Student: I want to learn what makes a good minibinder against a DUF1579 domain-containing protein from bacteria. The sequence I have may be only one domain of it.
Target sequence: MHAEPLPEHQWLNRLVGSWRSEASAQMGPNEPPIKLEGTESFRSVGGVWFIGEGTGQMPGGDPTQTIMSLGYDGRQGRYVGTFLGSMMHEIWIYVGSLDAARQKLVLDTTGPNFEQDGMAQYQDIIEFISDDHRTLSSQILDKEGVWQPFMTAHYYRTA
Starting binder, 76 residues: MVDFLNMSEEELVDYVSDFLDRVSDSDYHFKSSEEVSSDKDVRVFIMDYETDDGKEIEVVVFLNPNNEIFIFISRK

In silico complex, binder last:
């Protein structure tokens, strides 16, 4: 028994596979380089849910583990999902929409602000540049109602 | 479009300071900045800020070759 995939689930299926991102910089002559790198492996659950398990490394060297879940609620006509990771106690709940060109998925969510003394509105944006190259970017809504970008990562499909 | 790769260190500090003012309820005061990258195609900065009540944060800013910014904020 299973639910039939919709075209919106088929769009999400573009995520399935293994992905890698990496960037590095030398911080000084006797310092180890800073690396902004990560991996993400997406798998399909019945063609209607898509689970991404990721690893990353923040400046300072501490490894991270993440889980992103994505789906589409056909009754409400919206993308849905969650994000969680080893660096935080909160689960982030997504509600999202795909742009008209079907290249950019915008995931709205709320979560702790940077001080962790209140809540802020965020968007995580998944954009396919090609079938083998996508970006994940993040922005936060400021006090004047303007979106402020603070992260973009490039992911390349691996063999 | 913001052109991060052509910003001076002072301009980037101003950008980060404005970012903090926009997204934070705390009043952070700039203390220092150090560009720690030796790769001319990639820039990395460590910036230190402090509030009046002694809270300290470290902001690591990474500029990739695609003119994209990563801002990582941690409490000291």
What is this target, and where does the binder sit?

Tutor: DUF stands for "domain of unknown function", so the name says little about its role. Every structure and every verdict we discuss is computed; nothing here has been measured in a lab.

The site is mostly the target's strands, around A23-A25, I34-L36, I140-D142 and Q148-H154, plus loops carrying Q26, M27, M58, F114, E115 and K143. It mixes greasy patches with charge. In the starting model, the binder's helix 1 lays F19 and V23 against the target's F114 and I140, while R22 forms salt bridges with the target's D142 and E144. The binder's strands cover the rest, with F62 on A23 and L36, and F70 on L36 and M151.

Student: Start with S24, in the loop after helix 1. Tell me whether the S24->L variant gains or loses affinity for the target.

Tutor: It is predicted to lose affinity, so the start remains the best design so far. S24 hydrogen-bonds to the target's E115 through its side chain and to K143 through its backbone. Leucine's side chain can't hydrogen-bond, which probably costs the E115 link. The variant's model is too uncertain to show what replaces it.

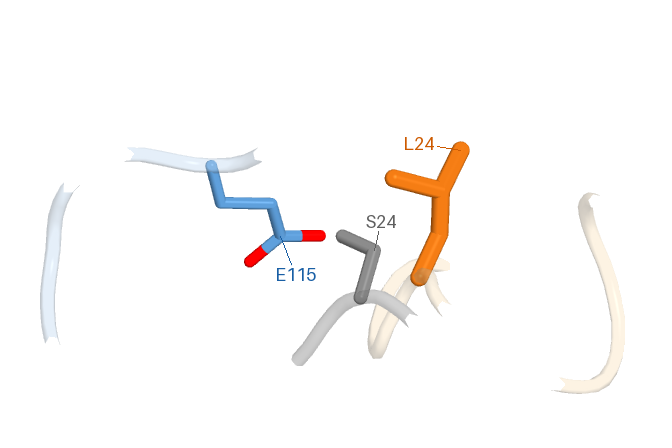
Close-up of S24->L, with the old side chain gray, the new one orange and the target's E115 blue. The close-ups each come from a single predicted structure, whose polar contacts are dashed; some don't hold up in repeat predictions, and the text doesn't count them.

Student: Next, I69 in strand 4. Quick sanity check on I69->M: gain, loss, or wash?

Tutor: A predicted loss, and the mutation is dropped. I69 only grazes the target's P149, F150, M151 and T152, so there is little contact to lose. The methionine model isn't settled enough to read, and the contacts don't explain the result.

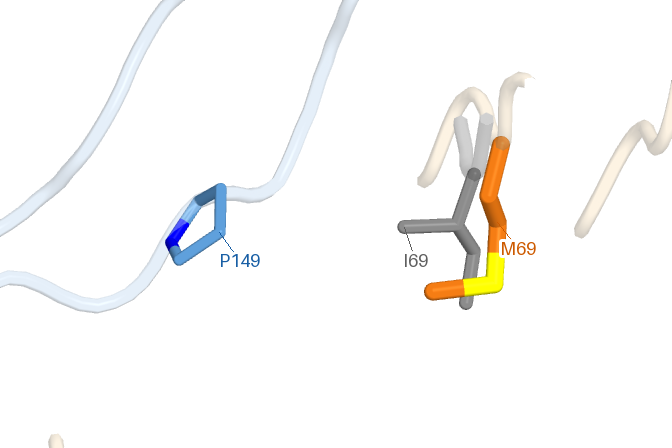
Close-up of I69->M, with the target's P149.

Student: Now S37, in strand 1. Would you expect S37->G to help this binder engage the target?

Tutor: Yes, it is expected to help, and G37 is carried forward. S37 lightly touches the target's A25, Q26 and M27; glycine keeps only the first two, equally lightly. Elsewhere, the binder's F62 now also packs against I34. Perhaps the smaller residue lets the strand settle better, but the local contacts alone don't show why it wins.

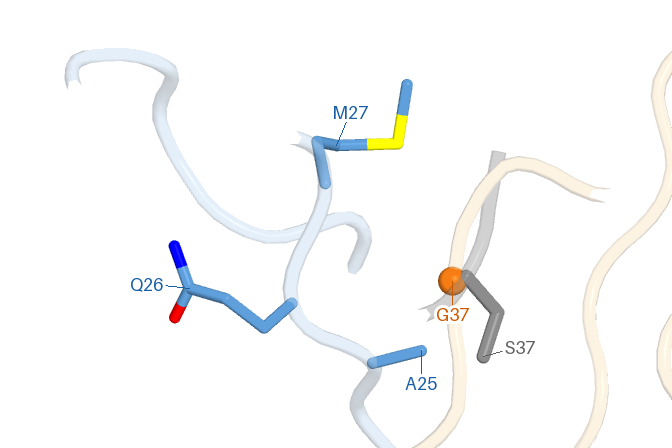
Close-up of S37->G, with the target's A25, Q26 and M27.

Student: On that G37 design, take R22 in helix 1. Does the R22->Y variant gain or lose affinity for the target?

Tutor: It is predicted to lose affinity, by a large margin, so R22 stays. The arginine packs on the target's D142, forms salt bridges with D142 and E144, and pairs backbone to backbone with K143. Tyrosine is uncharged and can't form those salt bridges, the likeliest reason for the drop. No dependable contacts can be read for Y22.

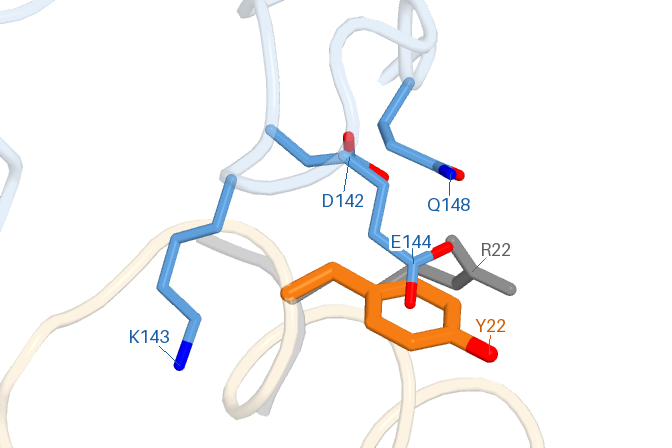
Close-up of R22->Y, with the target's D142, K143, E144 and Q148.

Student: Two mutations together: D25->T in the loop after helix 1 and V42->S in strand 2. Quick sanity check on D25->T/V42->S: gain, loss, or wash?

Tutor: A predicted gain, and both mutations join G37 in the best design so far. D25 makes only light contact with the target's E115 and K143. T25 hydrogen-bonds to E115 through its backbone and to D117 through its side chain, and packs on D117. Residue 42 just brushes the target either way, near S24 with valine and near S24 and A25 with serine. Replacing an acid close to two target acids plausibly relieves repulsion, but the pair was tried together, so neither mutation can claim the credit.

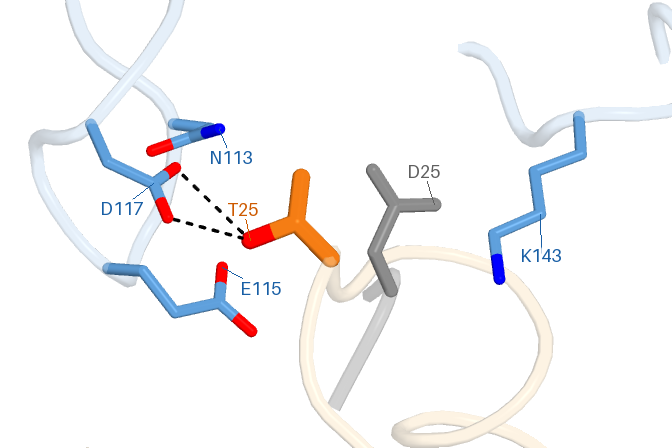
Close-up of D25->T, with the target's N113, E115, D117 and K143.

Student: Another pair: D21->H in helix 1 and E68->Q in strand 4. Would you expect D21->H/E68->Q to help this binder engage the target?

Tutor: No, it is expected to hinder engagement badly, and both are dropped. D21 reaches the target's K143 through its backbone. E68 packs on T152 and hydrogen-bonds to H154. Glutamine is neutral, so it may hold the histidine less well than glutamate does. Still, the model of the double variant is unreliable, and nothing here separates the two mutations.

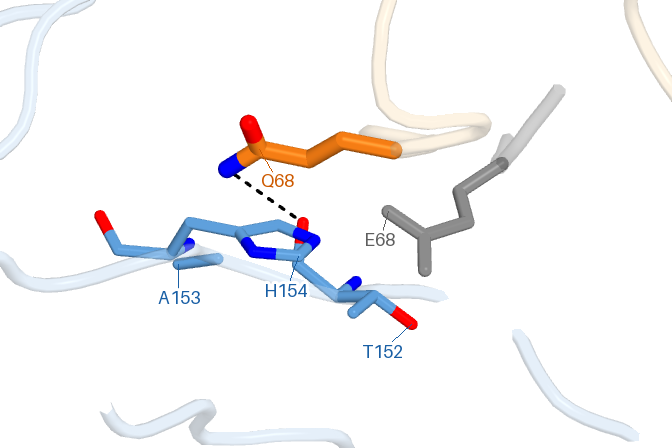
Close-up of E68->Q, with the target's T152, A153 and H154.

Student: F70, also in strand 4, packs on the target's M58 and M151 in the current best. Does F70->N gain or lose affinity?

Tutor: It is predicted to gain affinity, and the jump is large, so N70 is carried forward with G37, T25 and S42. The greasy packing goes, and the asparagine side chain hydrogen-bonds to the backbone of the target's T152 instead. The binder's N64 makes a similar bond to T152, Y28 picks up one to E115, and F62 now packs on S24 as well. T25 does lose its packing on D117. The likely reason is that a polar side chain can satisfy the strand's exposed backbone where phenylalanine can't.

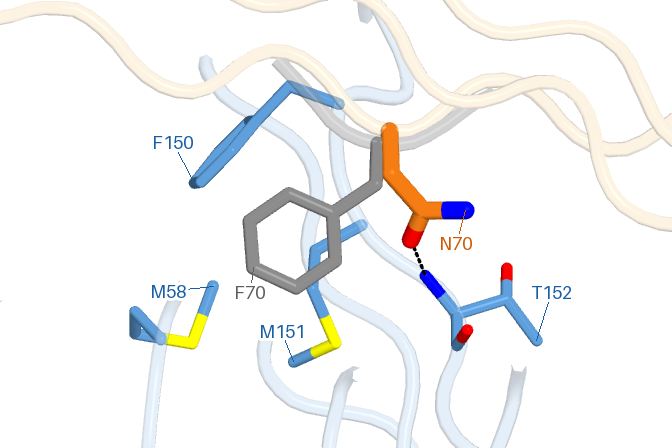
Close-up of F70->N, with the target's M58, F150, M151 and T152.

Student: Then D39, at the end of strand 1. Quick sanity check on D39->F: gain, loss, or wash?

Tutor: A predicted loss, so D39 stays. The aspartate lightly touches the target's S24, A25 and Q26. F39 packs properly on A25, and V44 joins it there, yet the model no longer has the hydrogen bonds from Y28 to E115 and from N64 to T152. The extra greasy contact probably doesn't repay those polar ones.

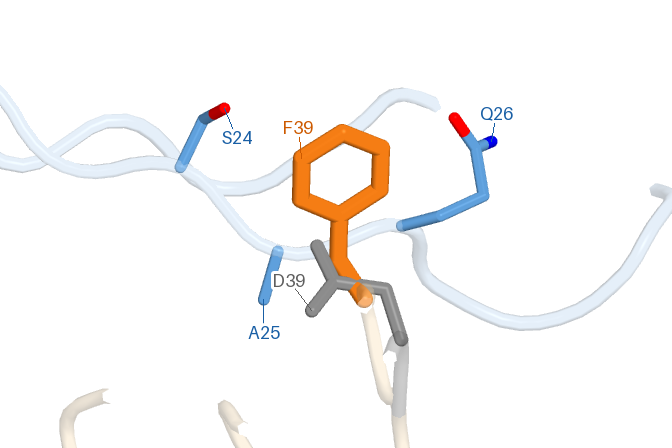
Close-up of D39->F, with the target's S24, A25 and Q26.

Student: Next pair: N66->Y in a loop and I71->L in strand 4. Would you expect N66->Y/I71->L to help this binder engage the target?

Tutor: No, engagement is predicted to be about the same, so neither is adopted. N66 barely meets the target's H154, while Y66 packs on it and hydrogen-bonds to Y156. L71 keeps the backbone pairing with F150 and adds packing there. Against that, N64 loses its bond to T152, and both S26 and Y28 lose theirs to E115. Gains and losses may simply cancel.

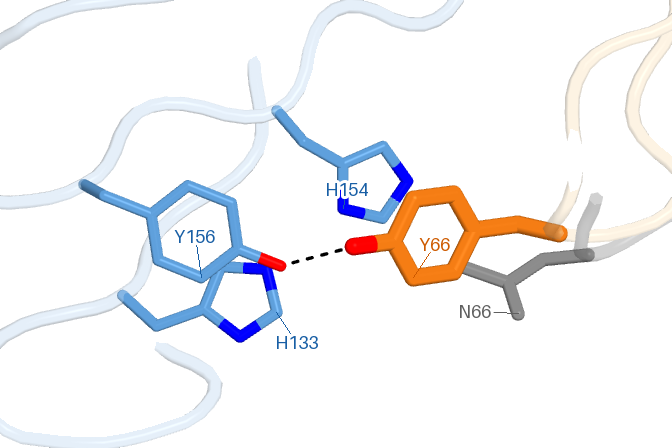
Close-up of N66->Y, with the target's H133, H154 and Y156.

Student: And N66->Y by itself? Does it gain or lose affinity?

Tutor: Neither; predicted affinity is about unchanged, and N66 stays. Y66 again packs on the target's H154 and bonds to Y156, and N64 again loses its bond to the T152 backbone. The new aromatic contact seems only to offset that loss.

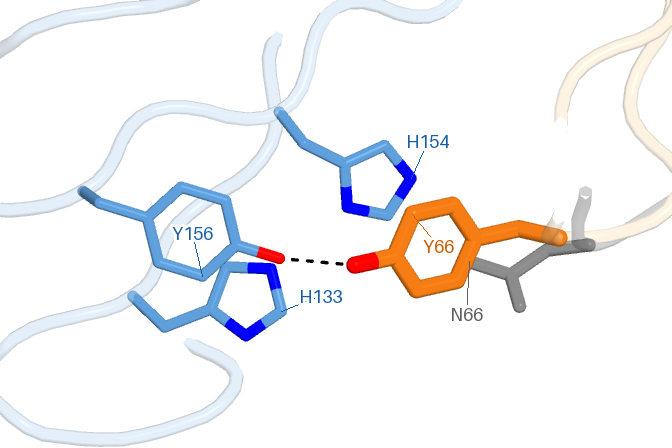
Close-up of N66->Y alone, with the target's H133, H154 and Y156.

Student: Back to helix 1, where F19 packs on the target's F114, I140, Q148 and F150. Quick sanity check on F19->W: gain, loss, or wash?

Tutor: A predicted wash, so F19 stays. W19 keeps its packing on F150 and adds a side-chain hydrogen bond to the backbone of P149, but no longer packs on F114, I140 or Q148. Both residues are large and aromatic, which may be why the swap is tolerated.

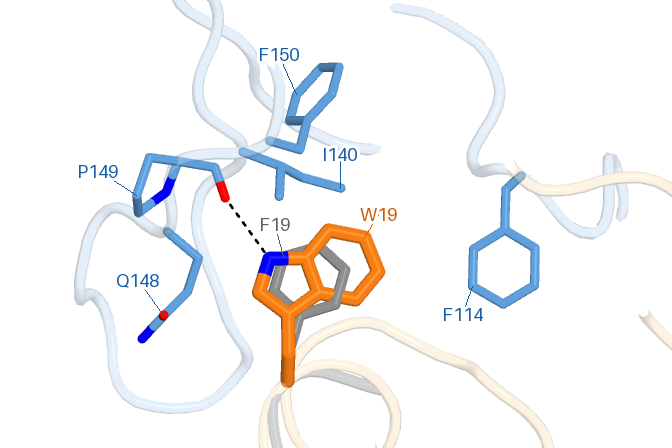
Close-up of F19->W, with the target's F114, I140, Q148, P149 and F150.

Student: Let's revisit S24->L, now on the best design so far, which has G37, T25, S42 and N70. Would you expect it to help engagement?

Tutor: No, it is expected to hinder engagement, so S24 remains. This time the model is readable. L24 keeps the backbone bond to the target's K143 and packs on E115, but the side-chain hydrogen bond to E115 is gone. T25 and S26 still bond to E115, while Y28 doesn't. A greasy side chain is probably a poor partner for a charged glutamate.

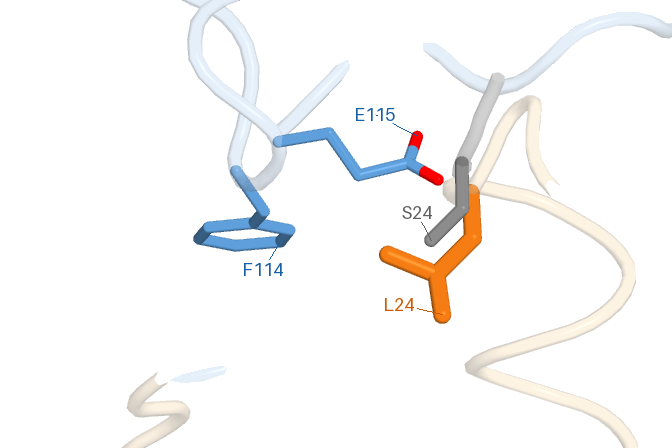
Close-up of S24->L in the improved design, with the target's F114 and E115.

Student: What about D52, in a loop? Does D52->S gain or lose affinity?

Tutor: Neither; the predicted affinity is about the same, and D52 is kept. Neither residue holds any steady contact with the target, which fits the flat result.

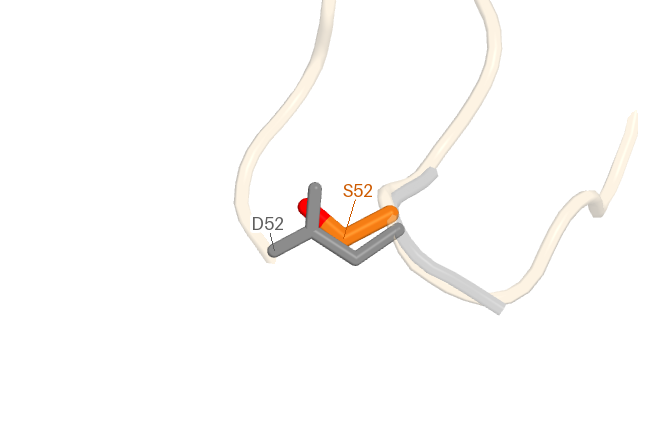
Close-up of D52->S, where no target residue is close enough to be drawn.

Student: D21 in helix 1 once more, this time as D21->Q. Quick sanity check: gain, loss, or wash?

Tutor: A predicted wash, and D21 stays. Its link to the target's K143 runs through the backbone, and Q21 keeps it. That probably explains why this change of side chain matters so little.

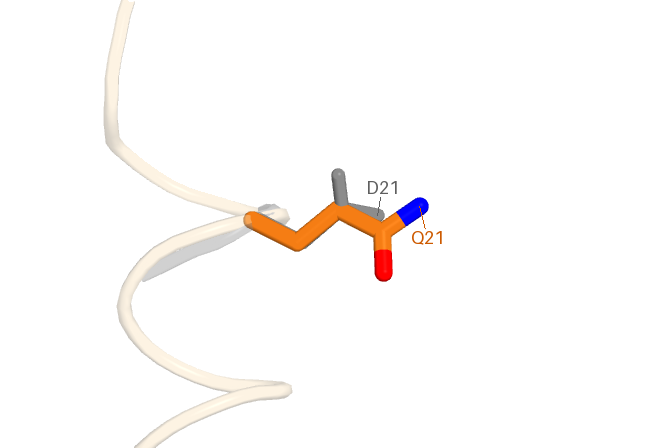
Close-up of D21->Q, with no target residue drawn.

Student: And E68 in strand 4, alone this time. Would you expect E68->H to help this binder engage the target?

Tutor: No, it is expected to hinder engagement, so E68 stays. H68 still packs on the target's T152 and H154, but the hydrogen bond to H154 disappears, as does N64's bond to T152. Losing glutamate's negative charge beside a histidine is a plausible cause.

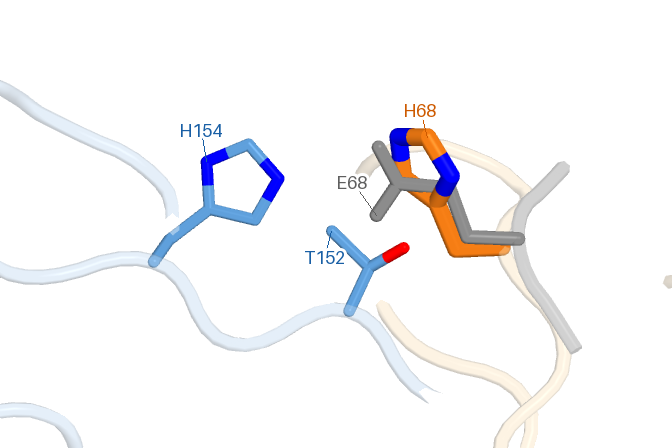
Close-up of E68->H, with the target's T152 and H154.

Student: One more pair, L63->I in strand 3 and I71->L in strand 4. Does L63->I/I71->L gain or lose affinity?

Tutor: It is predicted to lose affinity, and neither mutation is kept. Residue 63 has no steady target contact in either form. L71 keeps its backbone pairing with F150 and packs on it too, but the hydrogen bonds from Y28 to E115 and from N64 to T152 vanish, along with F62's packing on S24. The contacts don't tell us which mutation is responsible.

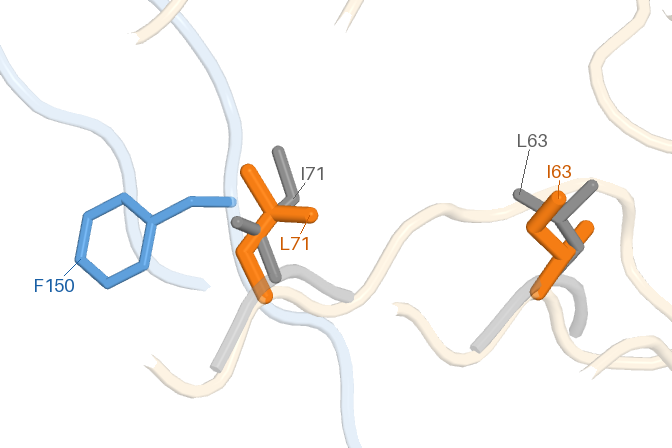
Close-up of L63->I/I71->L, with the target's F150.

Student: So which design comes out on top?

Tutor: The one combining D25->T, S37->G, V42->S and F70->N, predicted to be far better than the start.
Final binder: MVDFLNMSEEELVDYVSDFLDRVSTSDYHFKSSEEVGSDKDSRVFIMDYETDDGKEIEVVVFLNPNNEINIFISRK

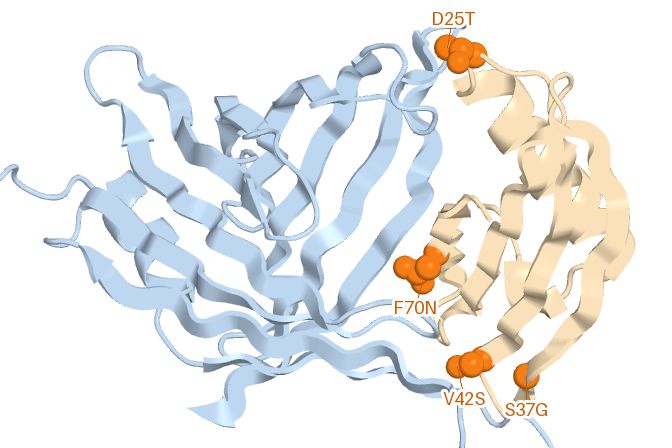
The whole final complex, with the target pale blue, the binder pale orange and the side chains that differ from the start shown as orange spheres.

Student: What does this target want from a binder, then?

Tutor: The predictions favor a greasy anchor with well-placed polar contacts around it. At 19, use a large aromatic: F and W come out level against the patch around F150. At 22, keep arginine's positive charge for the target's D142 and E144. At 24, keep a small side chain that can hydrogen-bond to E115; leucine does worse in both designs tried. At 68, glutamate suits H154: histidine is worse, and glutamine was tried only alongside D21->H.

At 70, asparagine is the clearest improvement, since it bonds to the T152 backbone. Glycine at 37 helps for reasons the contacts leave open. Threonine at 25 looks sensible near E115 and D117, though it arrived with V42->S.

Avoid trading polar contacts for grease, as with phenylalanine at 39, and leave I69 alone, since methionine does worse there. Positions 52 and 66 tolerate the changes tried, as does 21 with glutamine. Whether any of these designs really binds is still unknown.